The target was a RidA family protein from Actinomycetes.

Target sequence: MIQSISGQTAMSKEGKHEHNGDVAAQLALSIDNIEAVLAEAGMSLSNLVRLNVYTTDVDLLFQHHGVLAGRLGAAGVSPTTTMLGVMRLAIPGQMVELEGTAVA

Starting nanobody (VHH), numbered sequentially along the chain: QVQLVESGGGLVQAGASLRLSCAASGSFFSYRVLEMGWYRQAPGKQRELVAAINVLREKTNYADSVKGRFTISRDRAKNMVYLQMNSLKPEDTAVYYCNFFYQVGADMRYSWGQGTQVTVSS

Backbone model:
């Protein structure tokens, strides 16, 4: 089973983008949202095989990517990862977006 | 793939020091290390960054809870990374994991060791 995961960002259950100006908190919530999407498909972070990380500030993200590393490490998974800087992301205040692929 | 092996953990009293070592091995001729670090995980808690060396930016980063007490260093020739832990507190009790963030071709990967237990008694 292969699950494509559409881009996840720091969206609350109410559809509001949270944590403007705080890349670490946006990253943490984006990972939570990936986990929720995977759970709906009967999967977890341990099923990730591919991850794409898009950010508006690569240097700032590198200071805080340990949030992502810690979550992946705790799940026992090491997906192949691309990390790219982009000029803008779609939502005002958005600094990071994650997309990926999971396999079960 | 990069294999990582931690050593130097143990049981010590509060106020003591420990030095953790991490050795990287593997036959990756083209891999490039981007960041080396130490993470820790206490029971029931998320794995958290303790200290990291960003190789590309030549910058060290520490968790606030360990600043002034812990020092990360590396031996570039041997792909070794170290964590000097001074003035240990019971709150430092955790499994400590070495982590390499590295590039193989266009792909980025995380590699983890199996961890070394550090226990600090009061």
């Amino acid at each position: 089973m292969i699950q494509s995961i559409s881009g996840q960002t720091a969206m609350s259950k109410e559809g509001k983008h949270e944590h403007n100006g705080d890349v670490a908190a946006q990253l943490a919530l984006s990972i939570d949202n990936i986990e929720a999407v995977l759970a709906e498909a009967g999967m977890s972070l341990s099923n990730l095989v591919r991850l794409n990380v898009y950010t508006t500030d690569v240097d700032l993200l590198f200071q805080h990517h340990g949030v992502l590393a810690g979550r992946l490490g705790a799940a026992g998974v090491s997906p192949t990862t691309t990390m790219l800087g982009v000029m803008r992301l779609a939502i005002p205040g958005q600094m990071v977006e994650l997309e990926g692929t999971a396999v079960a | 793939q990069v294999q990582l092996v931690e050593s130097g953990g143990g049981l010590v009293q509060a106020g003591a020091s420990l030095r953790l070592s991490c050795a990287a091995s593997g036959s990756f001729f083209s891999y490039r290390v981007l960041e080396m670090g130490w993470y820790r995980q206490a029971p029931g808690k998320q794995r958290e960054l303790v200290a990291a060396i960003n190789v590309l930016r030549e910058k060290t980063n520490y968790a606030d809870s360990v600043k002034g007490r812990f020092t990360i260093s590396r031996d570039r020739a041997k792909n070794m990374v170290y964590l000097q832990m001074n003035s240990l507190k019971p709150e430092d009790t955790a499994v400590y994991y070495c982590n390499f963030f590295y590039q193989v071709g266009a792909d980025m990967r995380y590699s983890w060791g199996q961890g070394t237990q550090v226990t600090v008694s009061s």

All structures and outcomes described here came from computational prediction, and binding was never measured.

## Trial 1

N54R+R57S+Y110R was predicted to bind far worse than the starting design, the initial baseline. In the nanobody's CDR2, Asn54 had grazed target Phe62 and Arg57 had formed a salt bridge with target Asp59. In CDR3, Tyr110 had hydrogen-bonded to target His65 and, through a backbone interaction, Ser78, while resting against His65, Ala69 and Leu72. The variant had no reliable pose, and the loss could not be assigned to one substitution.

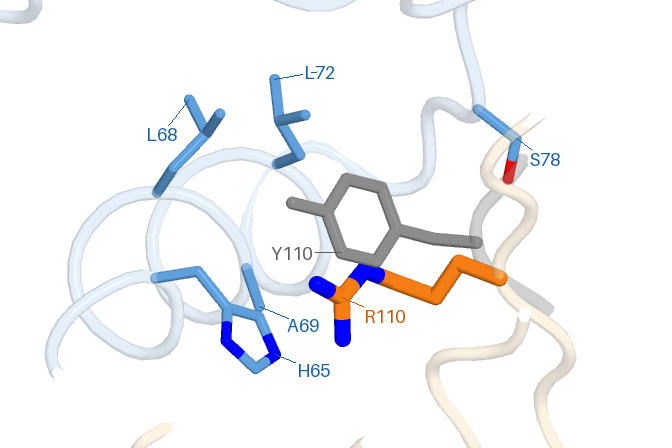
Y110R near target His65, Ala69, Leu72 and Ser78, with the old side chain in gray, the new one in orange and target residues in blue. The close-ups each come from a single predicted structure, whose polar contacts are dashed; the text counts only contacts that most of the models share.

## Trial 2

With E35W, computed binding went down. Glu35, in CDR1, had lain against target His65 and hydrogen-bonded to it. Tryptophan is much larger and has no oxygen to accept a hydrogen bond, so either size or chemistry may explain why no dependable pose emerged.

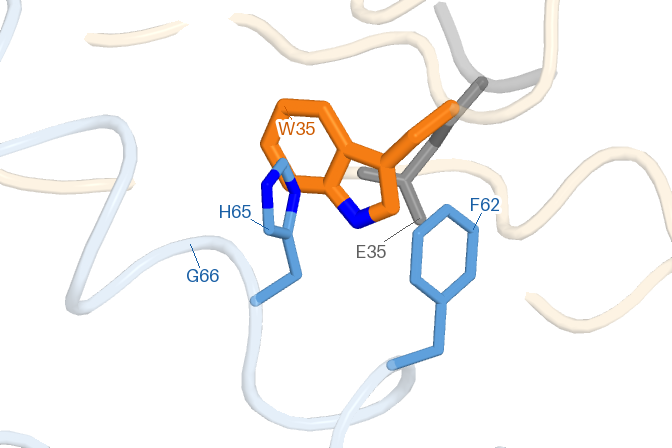
E35W with target Phe62, His65 and Gly66.

## Trial 3

D107Q+M108I+Y110F, all in CDR3, was predicted to be highly damaging. Asp107 had paired with target Arg50 and touched Thr80. Met108 had lain on Thr81 and Met83 of the same target strand, with a backbone-to-backbone hydrogen bond to Thr81. The variant lacked the charge at 107, the unbranched chain at 108 and the hydroxyl at 110, and could not be placed with confidence.

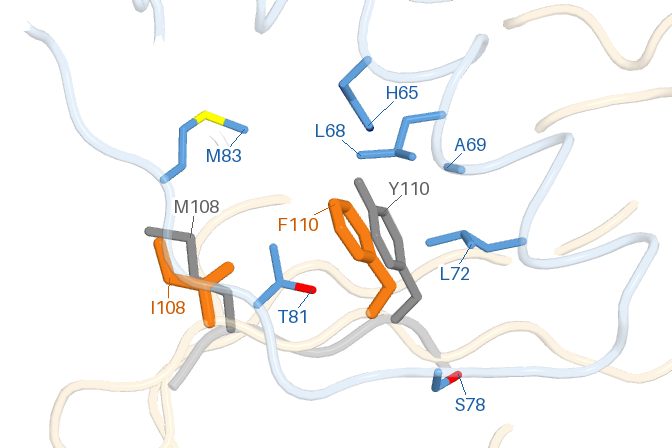
Y110F and M108I with target His65, Leu72, Thr81 and Met83.

## Trial 4

Y110F alone sent computed binding sharply down, leaving no reliable pose. Phenylalanine retains the ring that had rested on the target helix and lacks only the hydroxyl. The hydrogen bond to target His65 therefore appeared to be important, and its loss could have been enough to explain trial 3.

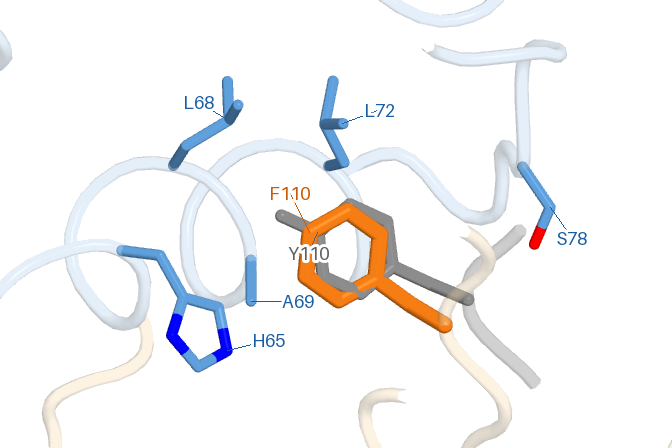
Y110F with target His65, Ala69 and Leu72.

## Trial 5

R57K+F101S+M108V+S111R was predicted to bind much worse. Phe101, in CDR3, had covered target Phe62, His65 and Met83, whereas Ser111 had only brushed Ser78. Smaller side chains at 101 and 108 plausibly left this largely nonpolar patch uncovered, although no trustworthy pose was available to show it.

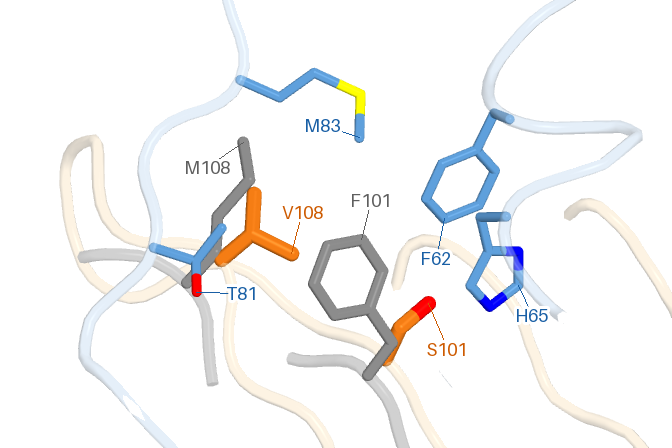
M108V and F101S with target Phe62, His65, Thr81 and Met83.

## Trial 6

On its own, R57K was predicted to be advantageous, and it became the baseline. Lys57 kept the positive charge but made no lasting target contact, so the salt bridge to target Asp59 disappeared. Nanobody Glu35 also stopped packing against His65, though their hydrogen bond remained. These losses did not explain the gain, but suggested that the salt bridge was dispensable.

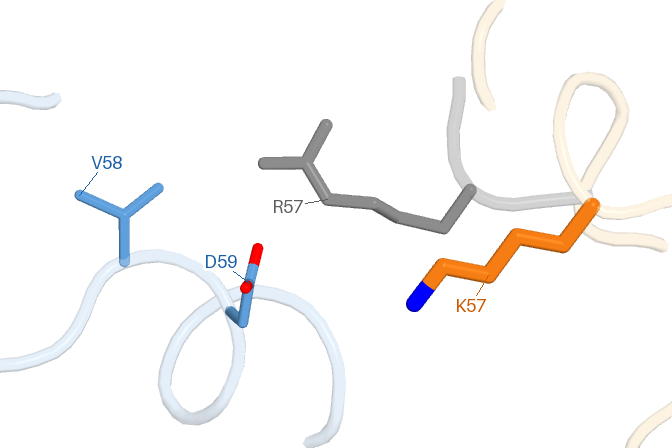
R57K with target Val58 and Asp59.

## Trial 7

T60L was predicted to be tolerated, with essentially no change, and was not retained. Neither threonine nor leucine at this CDR2 position engaged the target steadily. Nanobody Glu35 regained its packing against target His65, without apparent benefit.

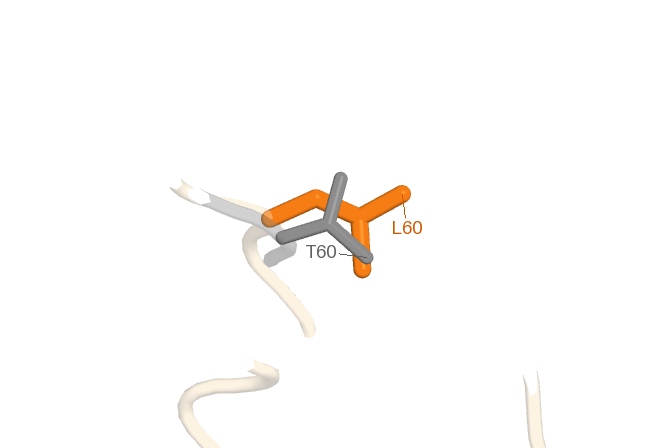
T60L, with no target residue close enough to be drawn.

## Trial 8

For E35D+F101I+M108V+Y110F, computed binding fell steeply and no convincing pose was found. Aspartate shortened the reach of residue 35 toward target His65, and β-branched side chains replaced Phe101 and Met108, both of which had rested on target Met83. Because Y110F had been predicted to be damaging alone, little could be concluded about the other substitutions.

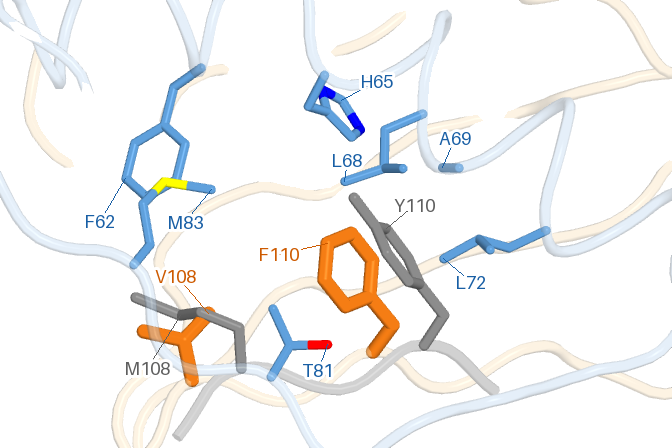
Y110F and M108V with target Phe62, His65, Leu72 and Met83.

## Trial 9

F101S+D107N+R109H+Y110T was predicted to bind far worse. In the baseline, Asp107 had bonded to target Arg50 and Thr82, while Arg109 had scarcely reached Thr80. The variant neutralized residue 107 and exchanged both aromatic rings beside target His65 for small polar groups. These probably could not cover the same surface, and the pose became uncertain.

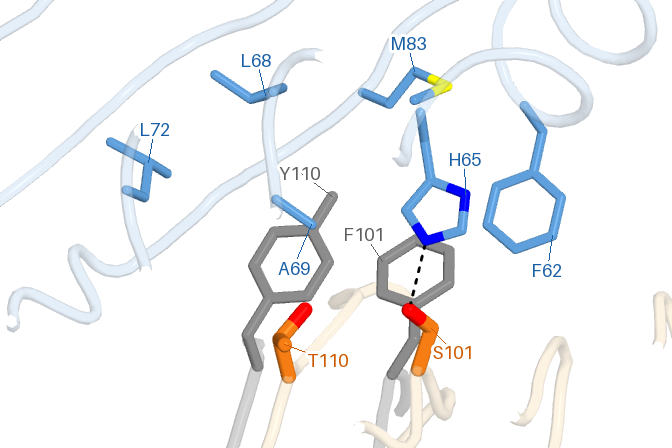
Y110T and F101S with target Phe62, His65, Leu72 and Met83.

## Trial 10

E35Y+F101R+D107Y+Y110L lowered computed binding greatly. The nanobody's Glu35 and Tyr110, both hydrogen-bond partners of target His65, were replaced, as was the aspartate paired with target Arg50. Arg101 also introduced a charge where a ring had met target Met83. Any of these could have contributed to the lack of a reliable pose.

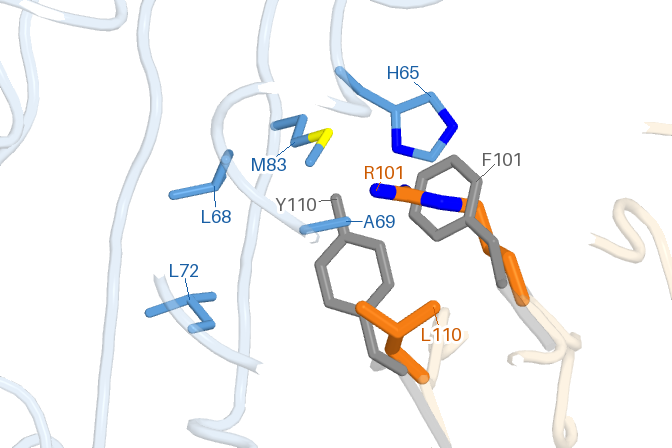
Y110L and F101R, overlaid on the baseline pose, with target His65, Leu72 and Met83.

## Trial 11

E35Q+D107F+Y110Q was predicted to be severely damaging. Glutamine can form hydrogen bonds, but it offered target His65 neither the charge of Glu35 nor the ring of Tyr110. Phe107 could not reproduce the aspartate's polar side-chain contacts. The complex was not modelled with confidence.

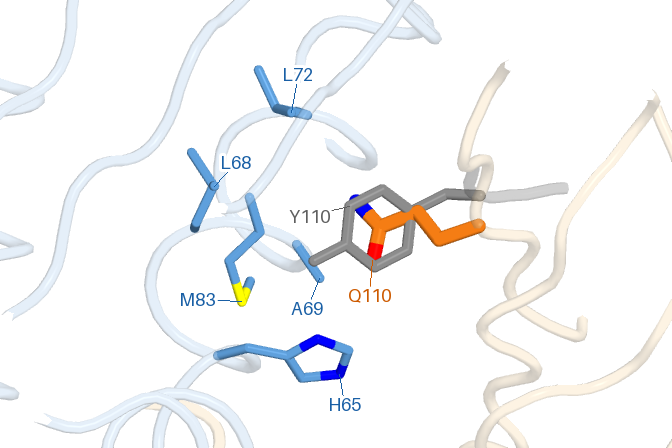
Y110Q with target His65, Ala69, Leu72 and Met83.

## Trial 12

With A106R, the nanobody was predicted to bind worse. This CDR3 position had no persistent target contact before or after, so the contacts left the decline unexplained. Nanobody Lys57 formed a salt bridge with target Asp59, another hint that this pairing was of little value.

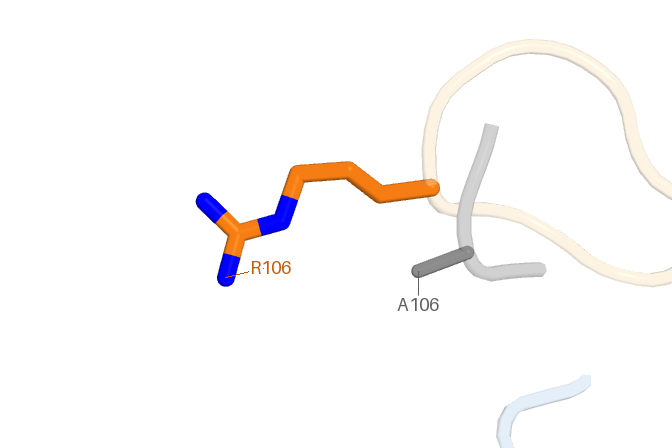
A106R, with no target residue near enough to be shown.

## Trial 13

T60L+A106R+M108F raised computed binding, and all three substitutions entered the baseline. Phe108 kept the backbone hydrogen bond to target Thr81 and the contact with Met83, but packed against Phe62 in place of Thr81. Leu60 made no steady contact, and Arg106 only grazed Thr81. Elsewhere, Glu35 again lay against target His65, Tyr110 lost its bond to Ser78, and Asp107 lost its salt bridge to Arg50, now touching Thr80 and bonding to the Thr81 backbone.

An aromatic ring between target Phe62 and Met83 was the likeliest source of the gain, since neither T60L nor A106R had helped separately. M108F was not tested alone, however.

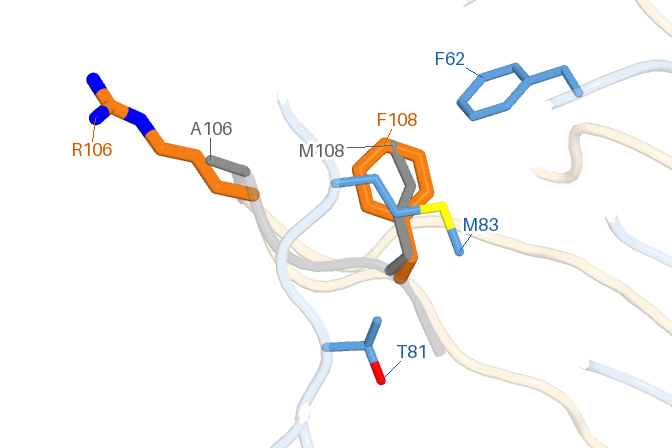
M108F and A106R with target Phe62, Thr81 and Met83.

## Trial 14

N61I+D107T+F108K was predicted to bind much worse, and gave no dependable pose. Asn61, in CDR2, had made only glancing contact with target Gln63. Threonine altered the side chain that had bonded to the target's Thr81 backbone, and lysine brought a charge to the site between Phe62 and Met83, probably a poor match for those nonpolar residues.

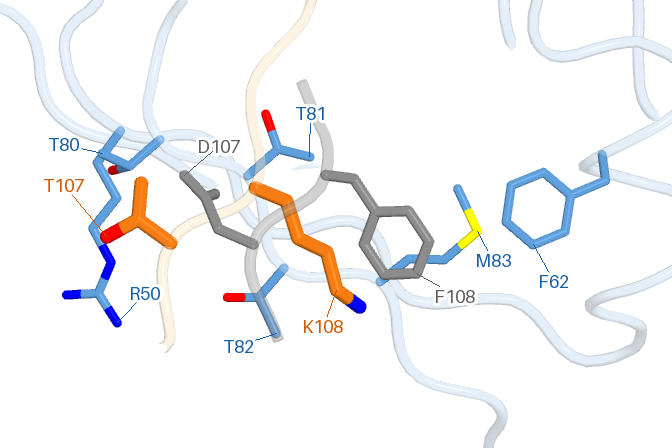
F108K and D107T with target Phe62, Thr80, Thr81 and Met83.

## Trial 15

Computed binding dropped markedly with E35Q+N61E+D107E. Although Phe101, Phe108 and Tyr110 were all intact, the nanobody could not be positioned reliably. The substitutions removed the charge beside target His65, added one near Gln63 and lengthened the acid at the Thr81 backbone. Polar details thus seemed to matter too, though which ones was unresolved.

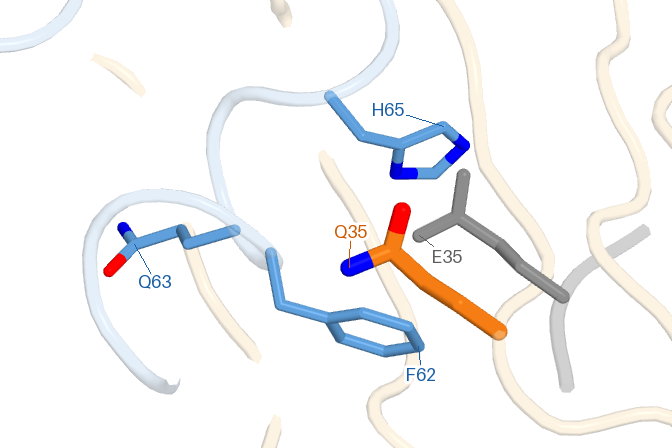
E35Q with target Phe62, Gln63 and His65.

## Trial 16

D107I+F108A+Y110K was predicted to be strongly damaging. Ile107 had no side-chain group to bond with target Thr81, Ala108 was probably too small to span Phe62 and Met83, and Lys110 replaced the ring on His65, Ala69 and Leu72 with a flexible cation. No credible pose remained.

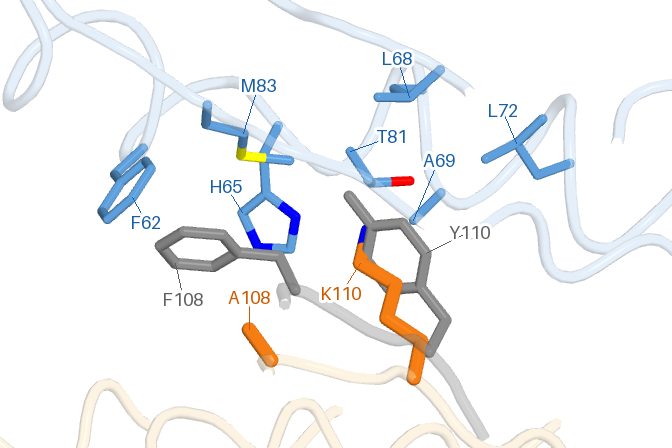
Y110K and F108A, laid onto the baseline pose, with target Phe62, His65, Leu72 and Met83.

## Trial 17

The N61S+F101T+D107K+Y110L variant was predicted to bind far worse, and its placement was uncertain. Besides shortening the peripheral residue 61, it reversed the charge next to target Thr80 and removed the ring that had covered Phe62, His65 and Met83. Leu110 could supply nonpolar surface but, like phenylalanine, no side-chain hydrogen bond to His65.

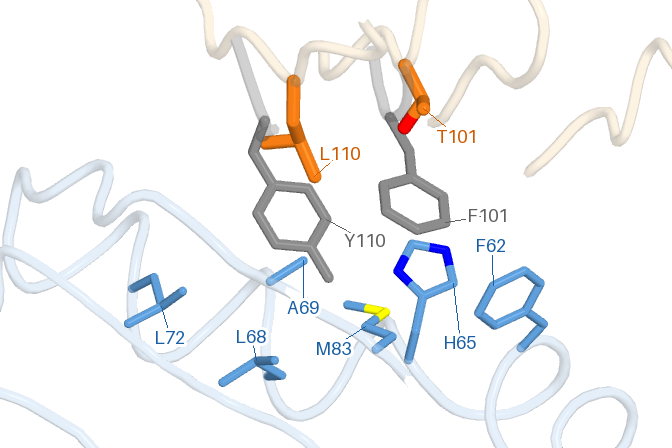
Y110L and F101T, superimposed on the baseline pose, with target Phe62, His65, Leu72 and Met83.

## Trial 18

With F29S+M36E+V55L+K59T, computed binding went up, and the set was carried forward. None of these positions, 29 and 36 in CDR1 or 55 and 59 in CDR2, contacted the target steadily in either design. An indirect effect on loop shape was possible, but the contacts supplied no explanation and no single substitution could be credited.

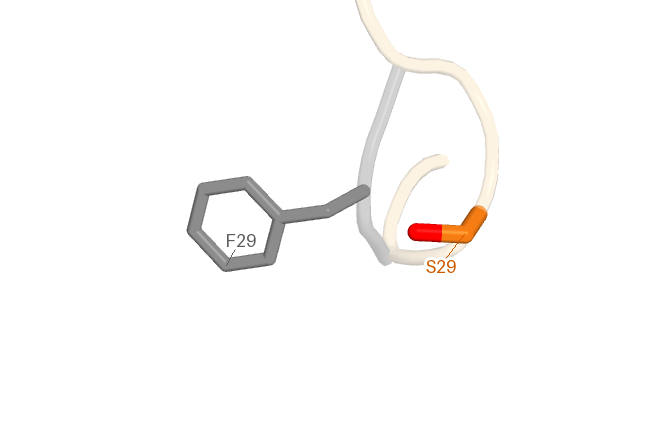
F29S, with no target residue within drawing range.

## Trial 19

N61H+D107N+F108Y was predicted to bind far worse. His61 lost the slight contact with target Gln63. Asn107 still touched Thr80, but hydrogen-bonded to Arg50 instead of the Thr81 backbone. Tyr108 preserved the contacts with Phe62, Met83 and Thr81, and Tyr110 recovered its bond to Ser78. The lost bond at 107 or a hydroxyl in nonpolar surroundings at 108 may have been costly, but so similar an interface did not readily account for so large a decline.

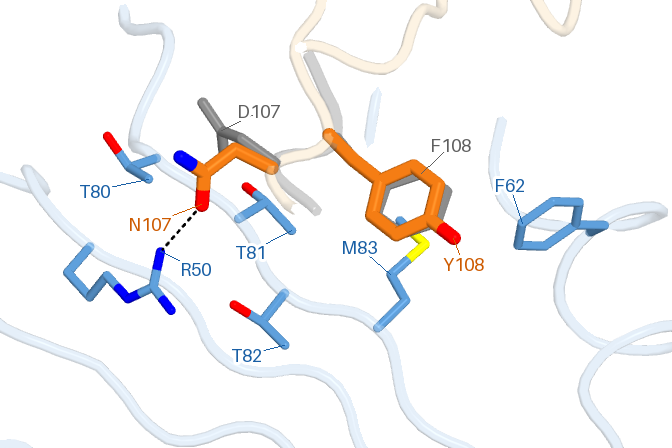
F108Y and D107N with target Arg50, Phe62, Thr80, Thr81 and Met83.

## Final design and target preferences

The best design was that of trial 18, carrying F29S+M36E+V55L+R57K+K59T+T60L+A106R+M108F. It was predicted to bind far better than the starting nanobody, with moderate confidence in the modelled interface.

Final sequence: QVQLVESGGGLVQAGASLRLSCAASGSFSSYRVLEEGWYRQAPGKQRELVAAINLLKETLNYADSVKGRFTISRDRAKNMVYLQMNSLKPEDTAVYYCNFFYQVGRDFRYSWGQGTQVTVSS

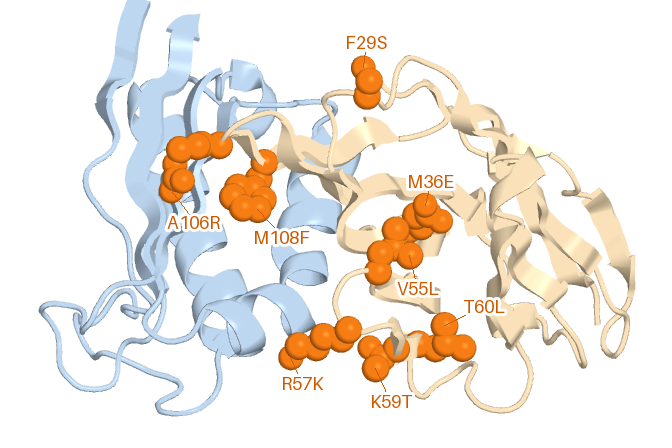
The final complex, with the target in pale blue, the nanobody in pale orange and side chains that differ from the start as orange spheres.

The predictions favored a binder that covered both the target helix around His65 and the strand from Thr80 to Met83. The clearest preference was for tyrosine at nanobody position 110, supplying a ring against His65, Ala69 and Leu72 and a hydroxyl for His65. Glutamate at 35 gave His65 another hydrogen-bond partner. Phenylalanines at 101 and 108 covered Phe62 and Met83, while the backbone of 108 and an aspartate at 107 bonded to the Thr81 backbone. Support for those three side chains came only from combined substitutions. Framework Tyr39, Arg47 and Trp112 lay over the small target residues Gly66, Ala69, Gly70 and Gly73, and were never varied.

The predictions argued against removing the Tyr110 hydroxyl or placing tryptophan at 35 and, less directly, against small, β-branched or charged residues at 101 and 108 or any tested replacement of Asp107. They gave no reason to pursue salt bridges to target Asp59 or Arg50, since computed binding improved in the trials that lost them.